# Shaping a minibinder against a Nocardia YbaB/EbfC protein

The target is a Nocardia protein of the YbaB/EbfC DNA-binding family. The site is mostly helical, running along the target's N-terminal stretch and taking in a segment from much later in the chain. The binder is a 93-residue minibinder that meets it with an N-terminal loop and two helices.

Target sequence: MANDAAYGRLEDLADTVREGMDTIARAQLEQSRLTATASAAAGRVVVTVNAENVVIEVRFAENIGELGYEEIARAVTTATQDAAVVMHRKTRDLLDTLRADTARIPRLSEYLPGIPDVQDMIPEPPRAPVAPPSARQGLFAPSDGTVRFTDDPATTNESAW

Starting binder sequence: SPFAKYAQNYSPQFKEVILQQLMSLLNEIKEILEEVREEAEKNPPSEEEKEEIKEVKRLARKIVDDMPEIMELAGIEDRDFDELVEELRRMVA

This is the structural model for those sequences.
């Protein structure tokens, strides 16, 4: 009967929203637990960041003493930047998985005209600049700038110079 | 509460998805209730159909009464949501 169909539609709607909520809650928990790790200076410096790109651990290898203070500073900077790139990639992969999982939640956008599909509501996060302020002005960026108009000869030294 | 698992500090993007899903649910419940009412006005219901309508209203009320708890656990406040809940409660009173 028509009233039995209405009852079934109500049950199906509640189940659909519950599945969506279960998926969103799981994704939020997974995102909050992400960490990313990168190394520099041939493994002598290892940096780990959390999902907000806050550094939560810096580790030095036993042979860290082979580096001068400025080398250590650059290695930490590089490892932190690389860890942030890894975190960005992990966050994108998680959001891509969520987008795919919510595509299986039937037809939410079909029931409400003008409401975007859940897939369209979870954009890729924008990528924040990771370069330090001094490198952004183009003064010194060896890992970033590979175009050098001078040099070469002393390049066995630092590549950007 | 069966909704305790949803208690988290959601990102703004996830809060927006949650709100849109719950608003979608409430609007569809409203459409279902309007269809049931319009059919009953057009064709007076039998005693069996009157009981079926009571069960539809009971289920709708149960679903609607659960929604404010989910919103609270997700940390979402929305005036349009609150107004729609009250409208639906009146429809199923």
């Amino acid at each position: 009967m028509a009233n039995d169909a209405a009852y079934g539609r109500l049950e199906d709607l509640a189940d659909t929203v519950r599945e969506g909520m279960d998926t969103i809650a799981r994704a939020q928990l997974e995102q909050s637990r992400l960490t990313a790790t990168a190394s520099a200076a041939a493994g002598r410096v290892v940096v780990t960041v959390n999902a907000e790109n806050v550094v939560i651990e810096v580790r030095f290898a036993e042979n860290i003493g082979e580096l001068g203070y400025e080398e250590i500073a650059r290695a930490v900077t590089t490892a932190t930047q690389d860890a942030a790139v890894v975190m960005h990639r992990k966050t994108r992969d998680l959001l891509d998985t969520l987008r795919a999982d919510t595509a299986r939640i039937p037809r939410l956008s079909e029931y409400l005209p003008g409401i975007p599909d859940v897939q369209d509501m979870i954009p890729e996060p924008p990528r924040a600049p990771v370069a330090p302020p001094s490198a952004r002005q183009g003064l010194f960026a060896p890992s970033d700038g590979t175009v050098r108009f001078t040099d070469d000869p002393a390049t066995t030294n630092e590549s950007a110079w | 509460s069966p909704f305790a698992k949803y208690a988290q500090n959601y990102s703004p993007q996830f809060k927006e998805v949650i709100l849109q899903q719950l608003m979608s649910l409430l609007n569809e419940i409203k459409e279902i209730l309007e269809e049931v009412r319009e059919e009953a006005e057009k064709n007076p219901p039998s005693e069996e159909e009157k009981e079926e309508i009571k069960e539809v209203k009971r289920l709708a009320r149960k679903i609607v009464d659960d929604m404010p708890e989910i919103m609270e656990l997700a940390g979402i406040e929305d005036r349009d949501f609150d107004e729609l809940v009250e409208e639906l409660r009146r429809m199923v009173a």

Each variant is built on the best design so far, called the baseline, and compared with it. All mutations are in the binder. The structures and the changes in binding are computed predictions, not measurements.

## Tyr10Val and Ile18Trp

Tyr10, in the binder's loop, rests on target Ile24, Ala25 and Gln28, while Ile18 in helix 1 touches target Met21 and Ile24. The Tyr10Val/Ile18Trp variant is predicted to bind less tightly than the baseline.

Trp18 keeps the same partners, but Val10 only grazes target Gln28. The pose shifts, and binder Lys5 and Tyr6 lose their polar bonds to target Asp22. Either the missing tyrosine ring or the added tryptophan bulk could be responsible.

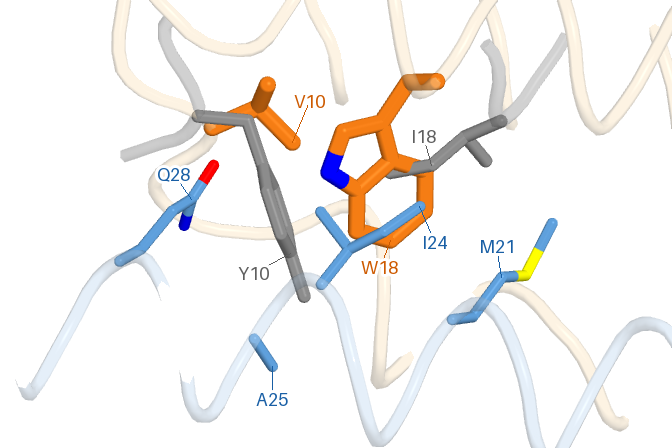
Ile18Trp and Tyr10Val, with old side chains in gray, new ones in orange, and target Met21, Ile24, Ala25 and Gln28 in blue. Dashes in these pictures mark polar contacts in a single prediction; a bond that most other predictions lack is treated as absent in the text.

## Gln20Met and Leu25Met

In binder helix 1, Gln20 touches target Met121, and Leu25 lies against target Leu13 and Val17. Under these mutations, the predicted affinity hardly moves.

Met20 switches to target Pro116, and Met25 keeps the leucine's partners. Methionine is hydrophobic and close to leucine in size, so it probably does the same job at position 25.

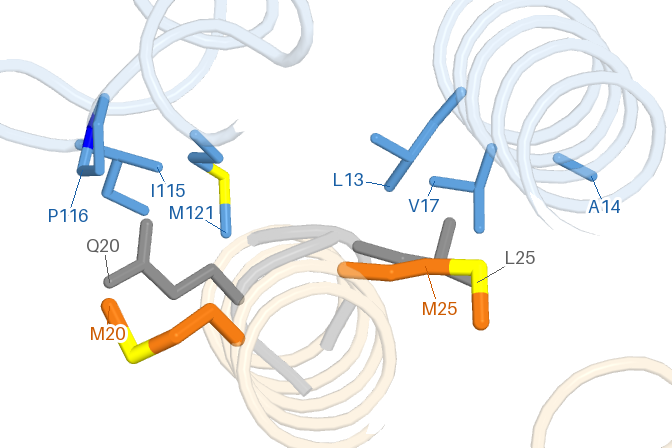
Leu25Met and Gln20Met with target Leu13, Val17, Pro116 and Met121.

## Ser24Thr and Glu28Arg

Binder Ser24 touches target Leu112. Binder Glu28 forms a salt bridge with target Arg9 and contacts target Leu13 and Tyr111. What this pair produces in the model is essentially unaltered binding.

Thr24 meets target Ile115, while Arg28 stays on target Leu13 and brings a like charge near Arg9. Tolerating that charge reversal suggests the original salt bridge contributes little.

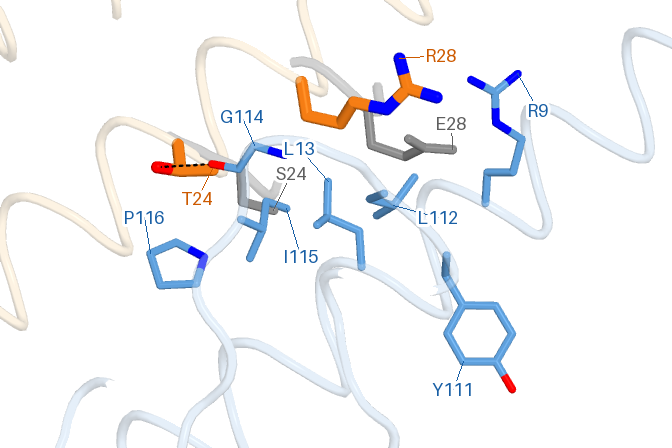
Glu28Arg and Ser24Thr with target Arg9, Leu13, Tyr111, Leu112 and Ile115.

## Tyr10Asn and Ile53Thr

Binder Tyr10 covers target Ile24, Ala25 and Gln28, whereas Ile53 in helix 2 just brushes target Asn3. This variant is expected to bind less tightly than the baseline.

Asn10 hydrogen-bonds to target Gln28, and Thr53 to target Asn3. However, position 10 gives up its hydrophobic contacts, and binder Gln8 loses its bonds to the target backbone. The new polar contacts apparently cannot replace a ring that helps seat the loop.

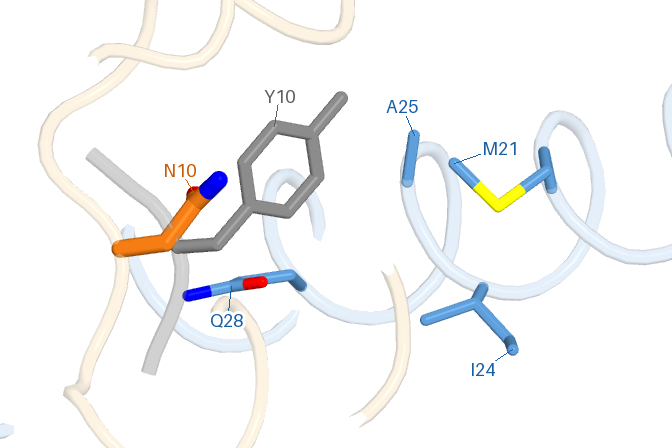
Tyr10Asn with target Met21, Ile24, Ala25 and Gln28.

## Phe14Asn and Glu31Trp

Phe14, in binder helix 1, nestles among target Ile24, Ala27, Gln28, Leu95 and Leu98. Binder Glu31 has no lasting target contact. Under these mutations, the computed affinity moves downward.

Asn14 keeps target Ile24 and hydrogen-bonds to Gln28 but loses the alanine and both leucines, while Trp31 only skims target Arg9. The likely cost is putting a small polar group in a largely hydrophobic pocket.

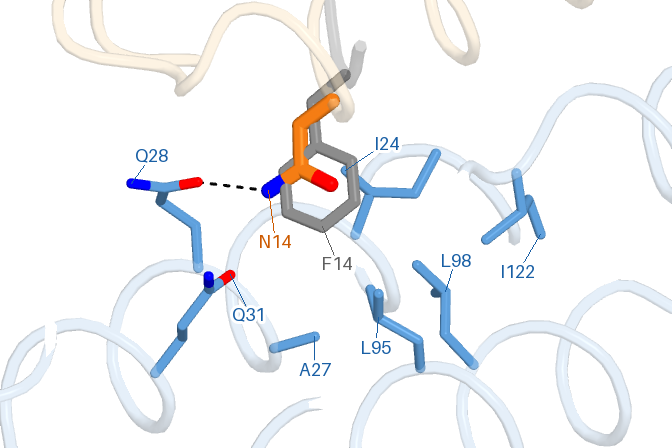
Phe14Asn with target Ile24, Ala27, Gln28, Leu95 and Leu98.

## Tyr10Glu and Phe14Val

Binder Tyr10 and Phe14 both lean on the patch around target Ile24 and Gln28. What replacing them produces is much weaker predicted binding.

Neither Glu10 nor Val14 holds a steady contact. The pose shifts, and the loop loses interactions with target Met21 and Asp22. Removing both rings probably leaves this end of the binder without an anchor.

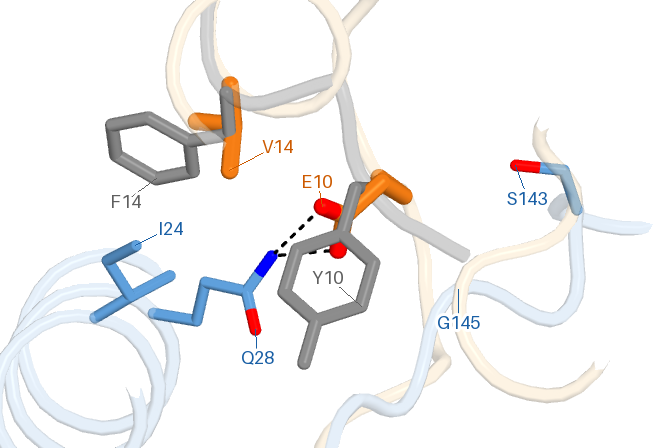
Phe14Val and Tyr10Glu with target Ile24 and Gln28, the old binder overlaid on the new pose.

## Lys5Arg and Ser11Ala

In the binder's loop, Lys5 makes a salt bridge to target Asp22, and the backbone of Ser11 hydrogen-bonds to target Gln28. The variant is predicted to bind about as tightly as the baseline.

Both interactions survive, which makes chemical sense: arginine keeps the positive charge, and a backbone bond does not need serine's hydroxyl.

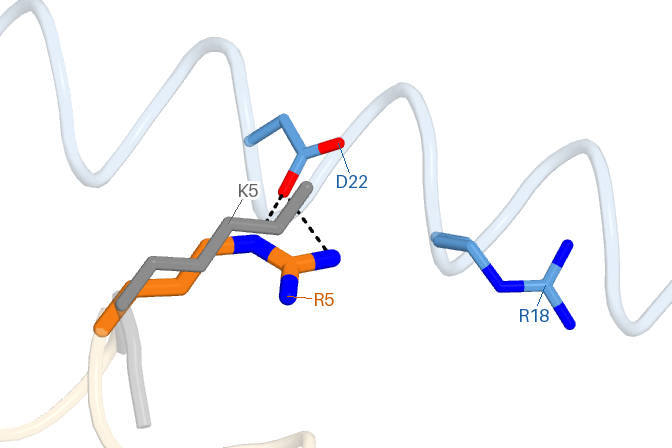
Lys5Arg with target Arg18 and Asp22.

## Tyr6Gln and Phe14Gln

Binder Tyr6 lies across target Met21, Asp22 and Ala25, hydrogen-bonding to the aspartate, while Phe14 fills the pocket beside target Leu95 and Leu98. Under these mutations, the modelled affinity falls sharply.

In a shifted pose, Gln6 scarcely reaches target Gln28, and Gln14 leaves the pocket for target Pro123. A polar residue again seems ill suited to position 14, though losing Tyr6 may add to the damage.

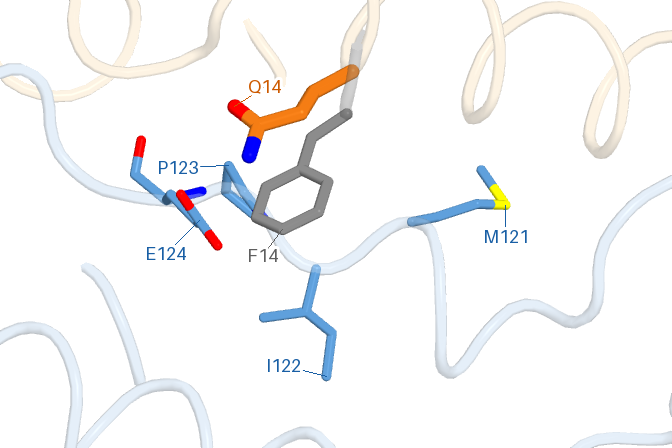
Phe14Gln with target Met121, Ile122, Pro123 and Glu124, the old binder overlaid on the new pose.

## Gln21Phe and Glu52Leu

Gln21, in binder helix 1, makes only glancing contact with target Val17, Gly20, Met21, Ile24 and Val118. Glu52, in helix 2, hydrogen-bonds to target Asn3 near the like charge of target Asp4. What these mutations produce is tighter predicted binding, and the variant becomes the baseline.

Phe21 settles against target Thr16, Val17, Gly20, Met21, Ile24, Leu108 and Leu112. Glycine has no side chain, so target Gly20 plausibly leaves a hollow for the ring. Leu52 touches target Asn3 and Asp4 without charge repulsion. The ring looks like the larger contribution, but this variant cannot separate the two.

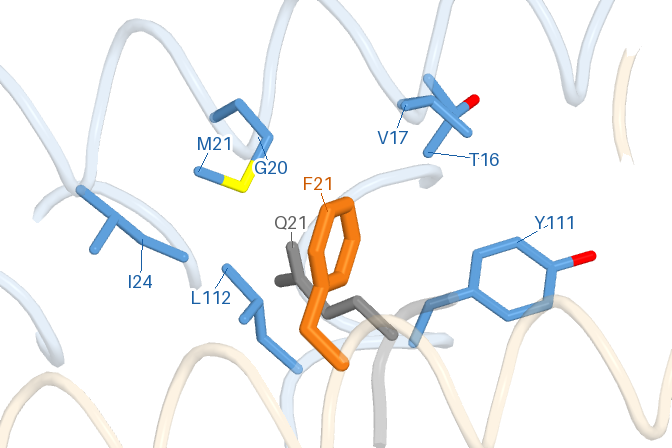
Gln21Phe with target Thr16, Val17, Gly20, Met21, Ile24 and Leu112.

## Phe21Ile and Ile32Trp

Binder Phe21 now covers the surface around target Gly20, and Ile32, further along helix 1, touches target Ala6, Arg9 and Leu10. This variant is expected to bind far less tightly than the baseline.

The pose shifts, with Ile21 meeting target Ile24, Leu98 and Thr102, and Trp32 meeting target Leu10 and Leu13. A branched side chain may fill the hollow poorly, or the tryptophan may push the helices out of register.

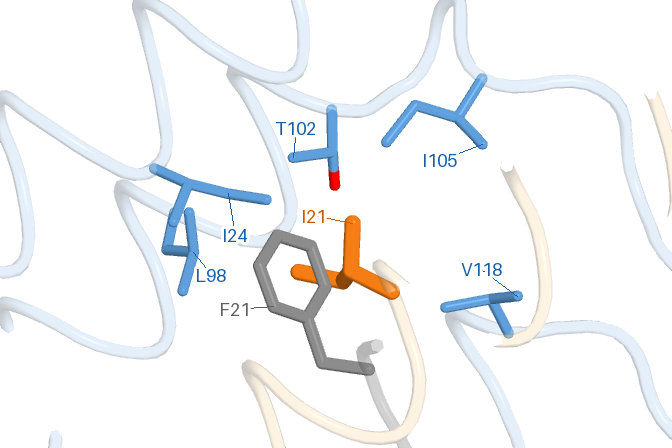
Phe21Ile with target Ile24, Leu98 and Thr102, the old binder overlaid on the new pose.

## Phe14Val and Glu49Leu

In this baseline, binder Phe14 contacts target Ala27, Gln28, Gln31, Leu95 and Leu98. Glu49, in helix 2, brushes target Met1 and Asn3. Under these mutations, the predicted affinity drops steeply.

The binder adopts a different pose, in which Val14 keeps only target Leu95 and Leu49 lies on target Ala6 and Tyr7. Valine may be too small for the pocket, and the new leucine may favor a competing placement.

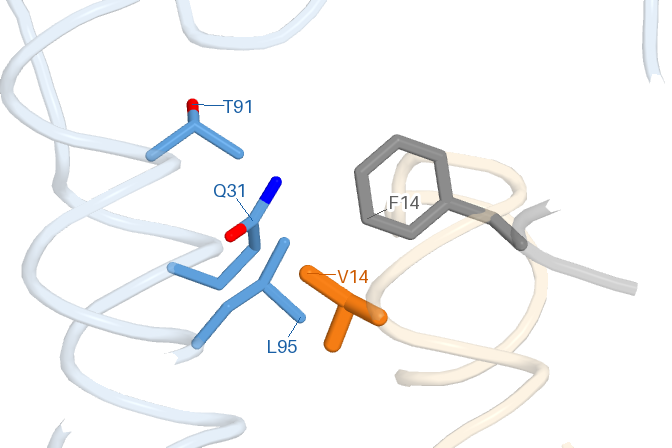
Phe14Val with target Gln31, Thr91 and Leu95, the old binder overlaid on the new pose.

## Gln20Glu and Ile63Trp

Binder Gln20 has no stable partner in this baseline, and Ile63 in helix 2 touches target Leu10 and Ala14. What this pair produces is tighter modelled binding, so both mutations are carried forward.

With a shift in pose, Glu20 and the binder's existing Glu16 form salt bridges to target Arg99. Trp63 spreads over target Leu13, Ala14 and Val17 and hydrogen-bonds to the backbone of target Leu10. Both the charge pairing and the broad indole, with its NH donor, could contribute.

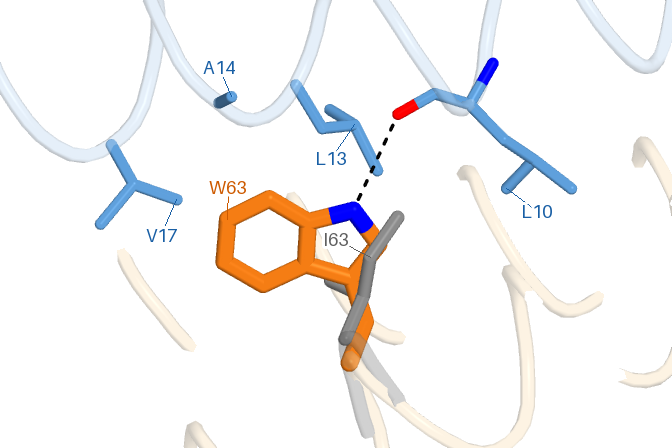
Ile63Trp with target Leu10, Leu13, Ala14 and Val17, the old binder overlaid on the new pose.

## Ile18Val and Phe21Tyr

Binder Ile18 touches target Met21 and Ile24, while Phe21 sits against target Thr16, Val17, Gly20, Ile24 and Thr102. The variant is predicted to bind much less tightly than the baseline.

Val18 keeps its partners. Tyr21 hydrogen-bonds to the backbone of target Thr16 but loses target Val17, and the pose shifts. Accommodating a hydroxyl may unseat the ring, although these modest contact changes do not fully explain so large a drop.

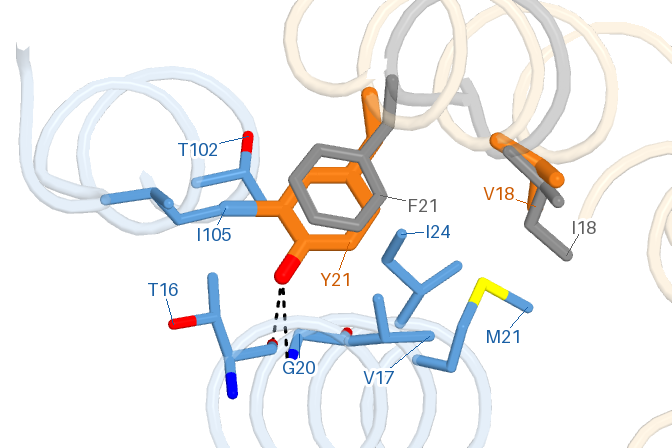
Phe21Tyr and Ile18Val with target Thr16, Val17, Gly20, Met21 and Ile24.

## Tyr6Val and Gln8Lys

Binder Tyr6 touches target Met21 and hydrogen-bonds to target Asp22, while Gln8 only grazes target Ala25 and Gln28. Under these mutations, the computed affinity stays about level.

The pose shifts, and neither Val6 nor Lys8 finds a lasting partner. These loop side chains therefore appear dispensable in this baseline.

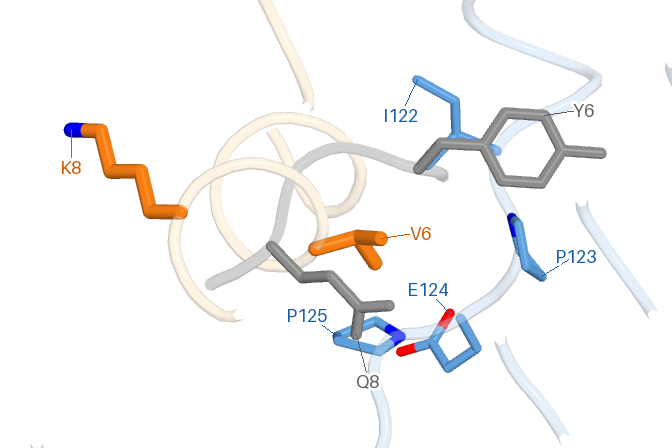
Tyr6Val and Gln8Lys with target Ile122 through Pro125, the old binder overlaid on the new pose.

## Phe14Ile and Leu52Glu

Binder Phe14 contacts target Ala27, Gln28, Gln31, Leu94, Leu95 and Leu98. Binder Leu52, here returned to glutamate, touches target Asn3, Asp4 and Tyr7. What these mutations produce is tighter predicted binding, making this the baseline.

Ile14 keeps only target Ala27 and Gln28, and Glu52 regains its hydrogen bond to target Asn3 despite the nearby Asp4. Binder Ser11 gains a hydrogen bond to target Gln31, and Tyr6 to the backbone of target Arg18. The reduced packing at position 14 does not explain a gain; perhaps isoleucine keeps enough hydrophobic bulk while letting the loop settle. Neither mutation can be credited alone.

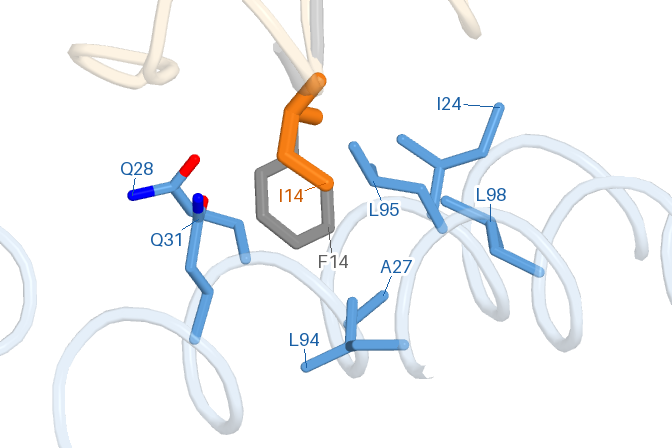
Phe14Ile with target Ala27, Gln28, Gln31, Leu95 and Leu98, the old binder overlaid on the new pose.

## Tyr10Leu and Glu49His

Binder Tyr10 now rests on target Gln28, and Glu49 lightly touches target Asn3. This variant is expected to bind less tightly than the baseline.

Leu10 and His49 make only faint contacts. As the pose shifts, binder Lys5 loses its salt bridge to target Asp22, and Tyr6 moves from target Met21 to target Ile122, Pro123 and Pro125. This again suggests that Tyr10 helps position the loop.

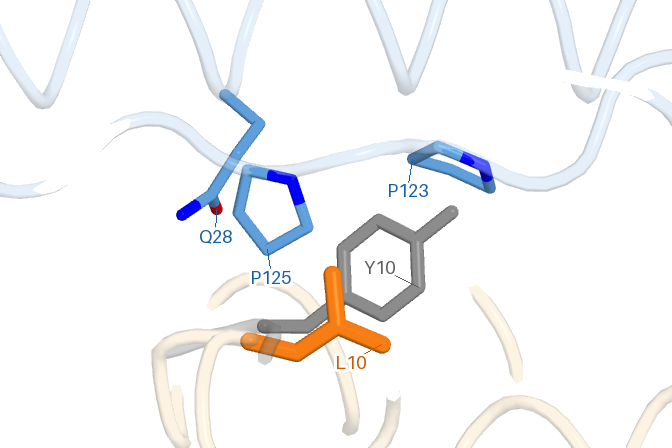
Tyr10Leu with target Gln28, Pro123 and Pro125, the old binder overlaid on the new pose.

## Glu55Arg and Arg79Pro

Glu55, in binder helix 2, lies against target Tyr7, while Arg79 in helix 3 has no persistent target contact. Under these mutations, the predicted affinity is essentially unchanged.

Arg55 still meets target Tyr7, and Pro79 stays out of the interface. The tyrosine contact probably depends more on the side chain's carbon stem than on its charge.

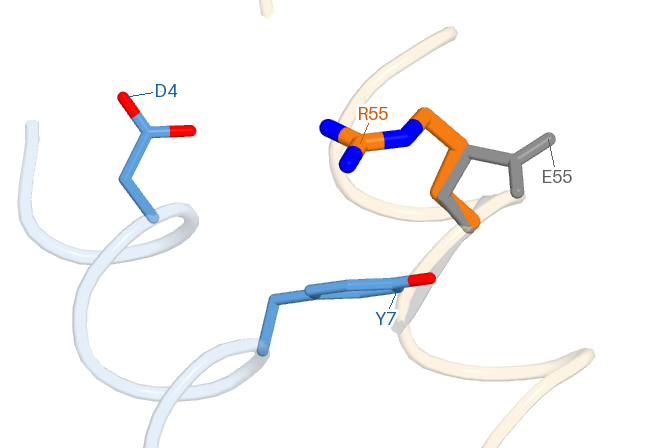
Glu55Arg with target Asp4 and Tyr7.

## The design with Phe14Ile, Gln20Glu, Gln21Phe and Ile63Trp

The best design overall carries these four mutations, with position 52 back at its original glutamate. It is predicted to bind far better than the starting binder, and its interface is modelled with confidence.

Final binder sequence: SPFAKYAQNYSPQIKEVILEFLMSLLNEIKEILEEVREEAEKNPPSEEEKEEIKEVKRLARKWVDDMPEIMELAGIEDRDFDELVEELRRMVA

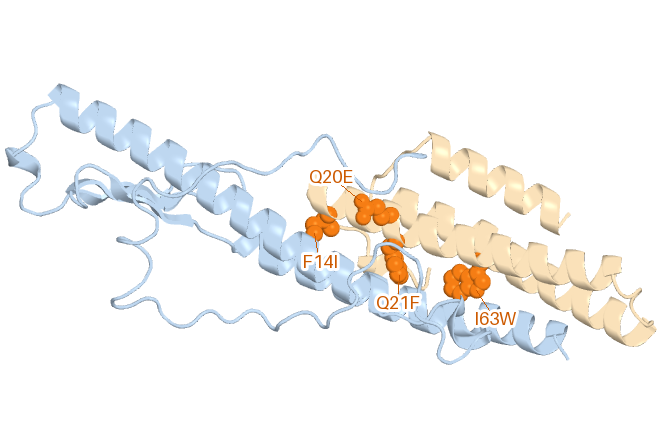
The final complex, with the target in pale blue, the binder in pale orange, and side chains that differ from the start as orange spheres.

## What this target wants from a binder

The predictions favor a hydrophobic face laid along the target's N-terminal helix. At its center are binder Phe21, over target Gly20, and binder Trp63, across target Leu13, Ala14 and Val17. Binder Ile29, Ile32 and Leu59 extend that face around target Leu10. At the edge, acidic side chains at binder positions 16 and 20 pair with target Arg99.

Near target Gln28, the predictions favor tyrosine at binder position 10 and a substantial hydrophobic residue, isoleucine or phenylalanine, at 14. Binder positions 28 and 55 tolerate charge reversal, and glutamate is acceptable at 52 even beside target Asp4.

The choices to avoid are valine or polar amides at binder position 14, isoleucine or tyrosine at 21, and smaller, nonaromatic residues at 10. Tryptophan at 18 or 32 also deserves caution. Because every variant changes two residues, each of these preferences is an inference from paired mutations.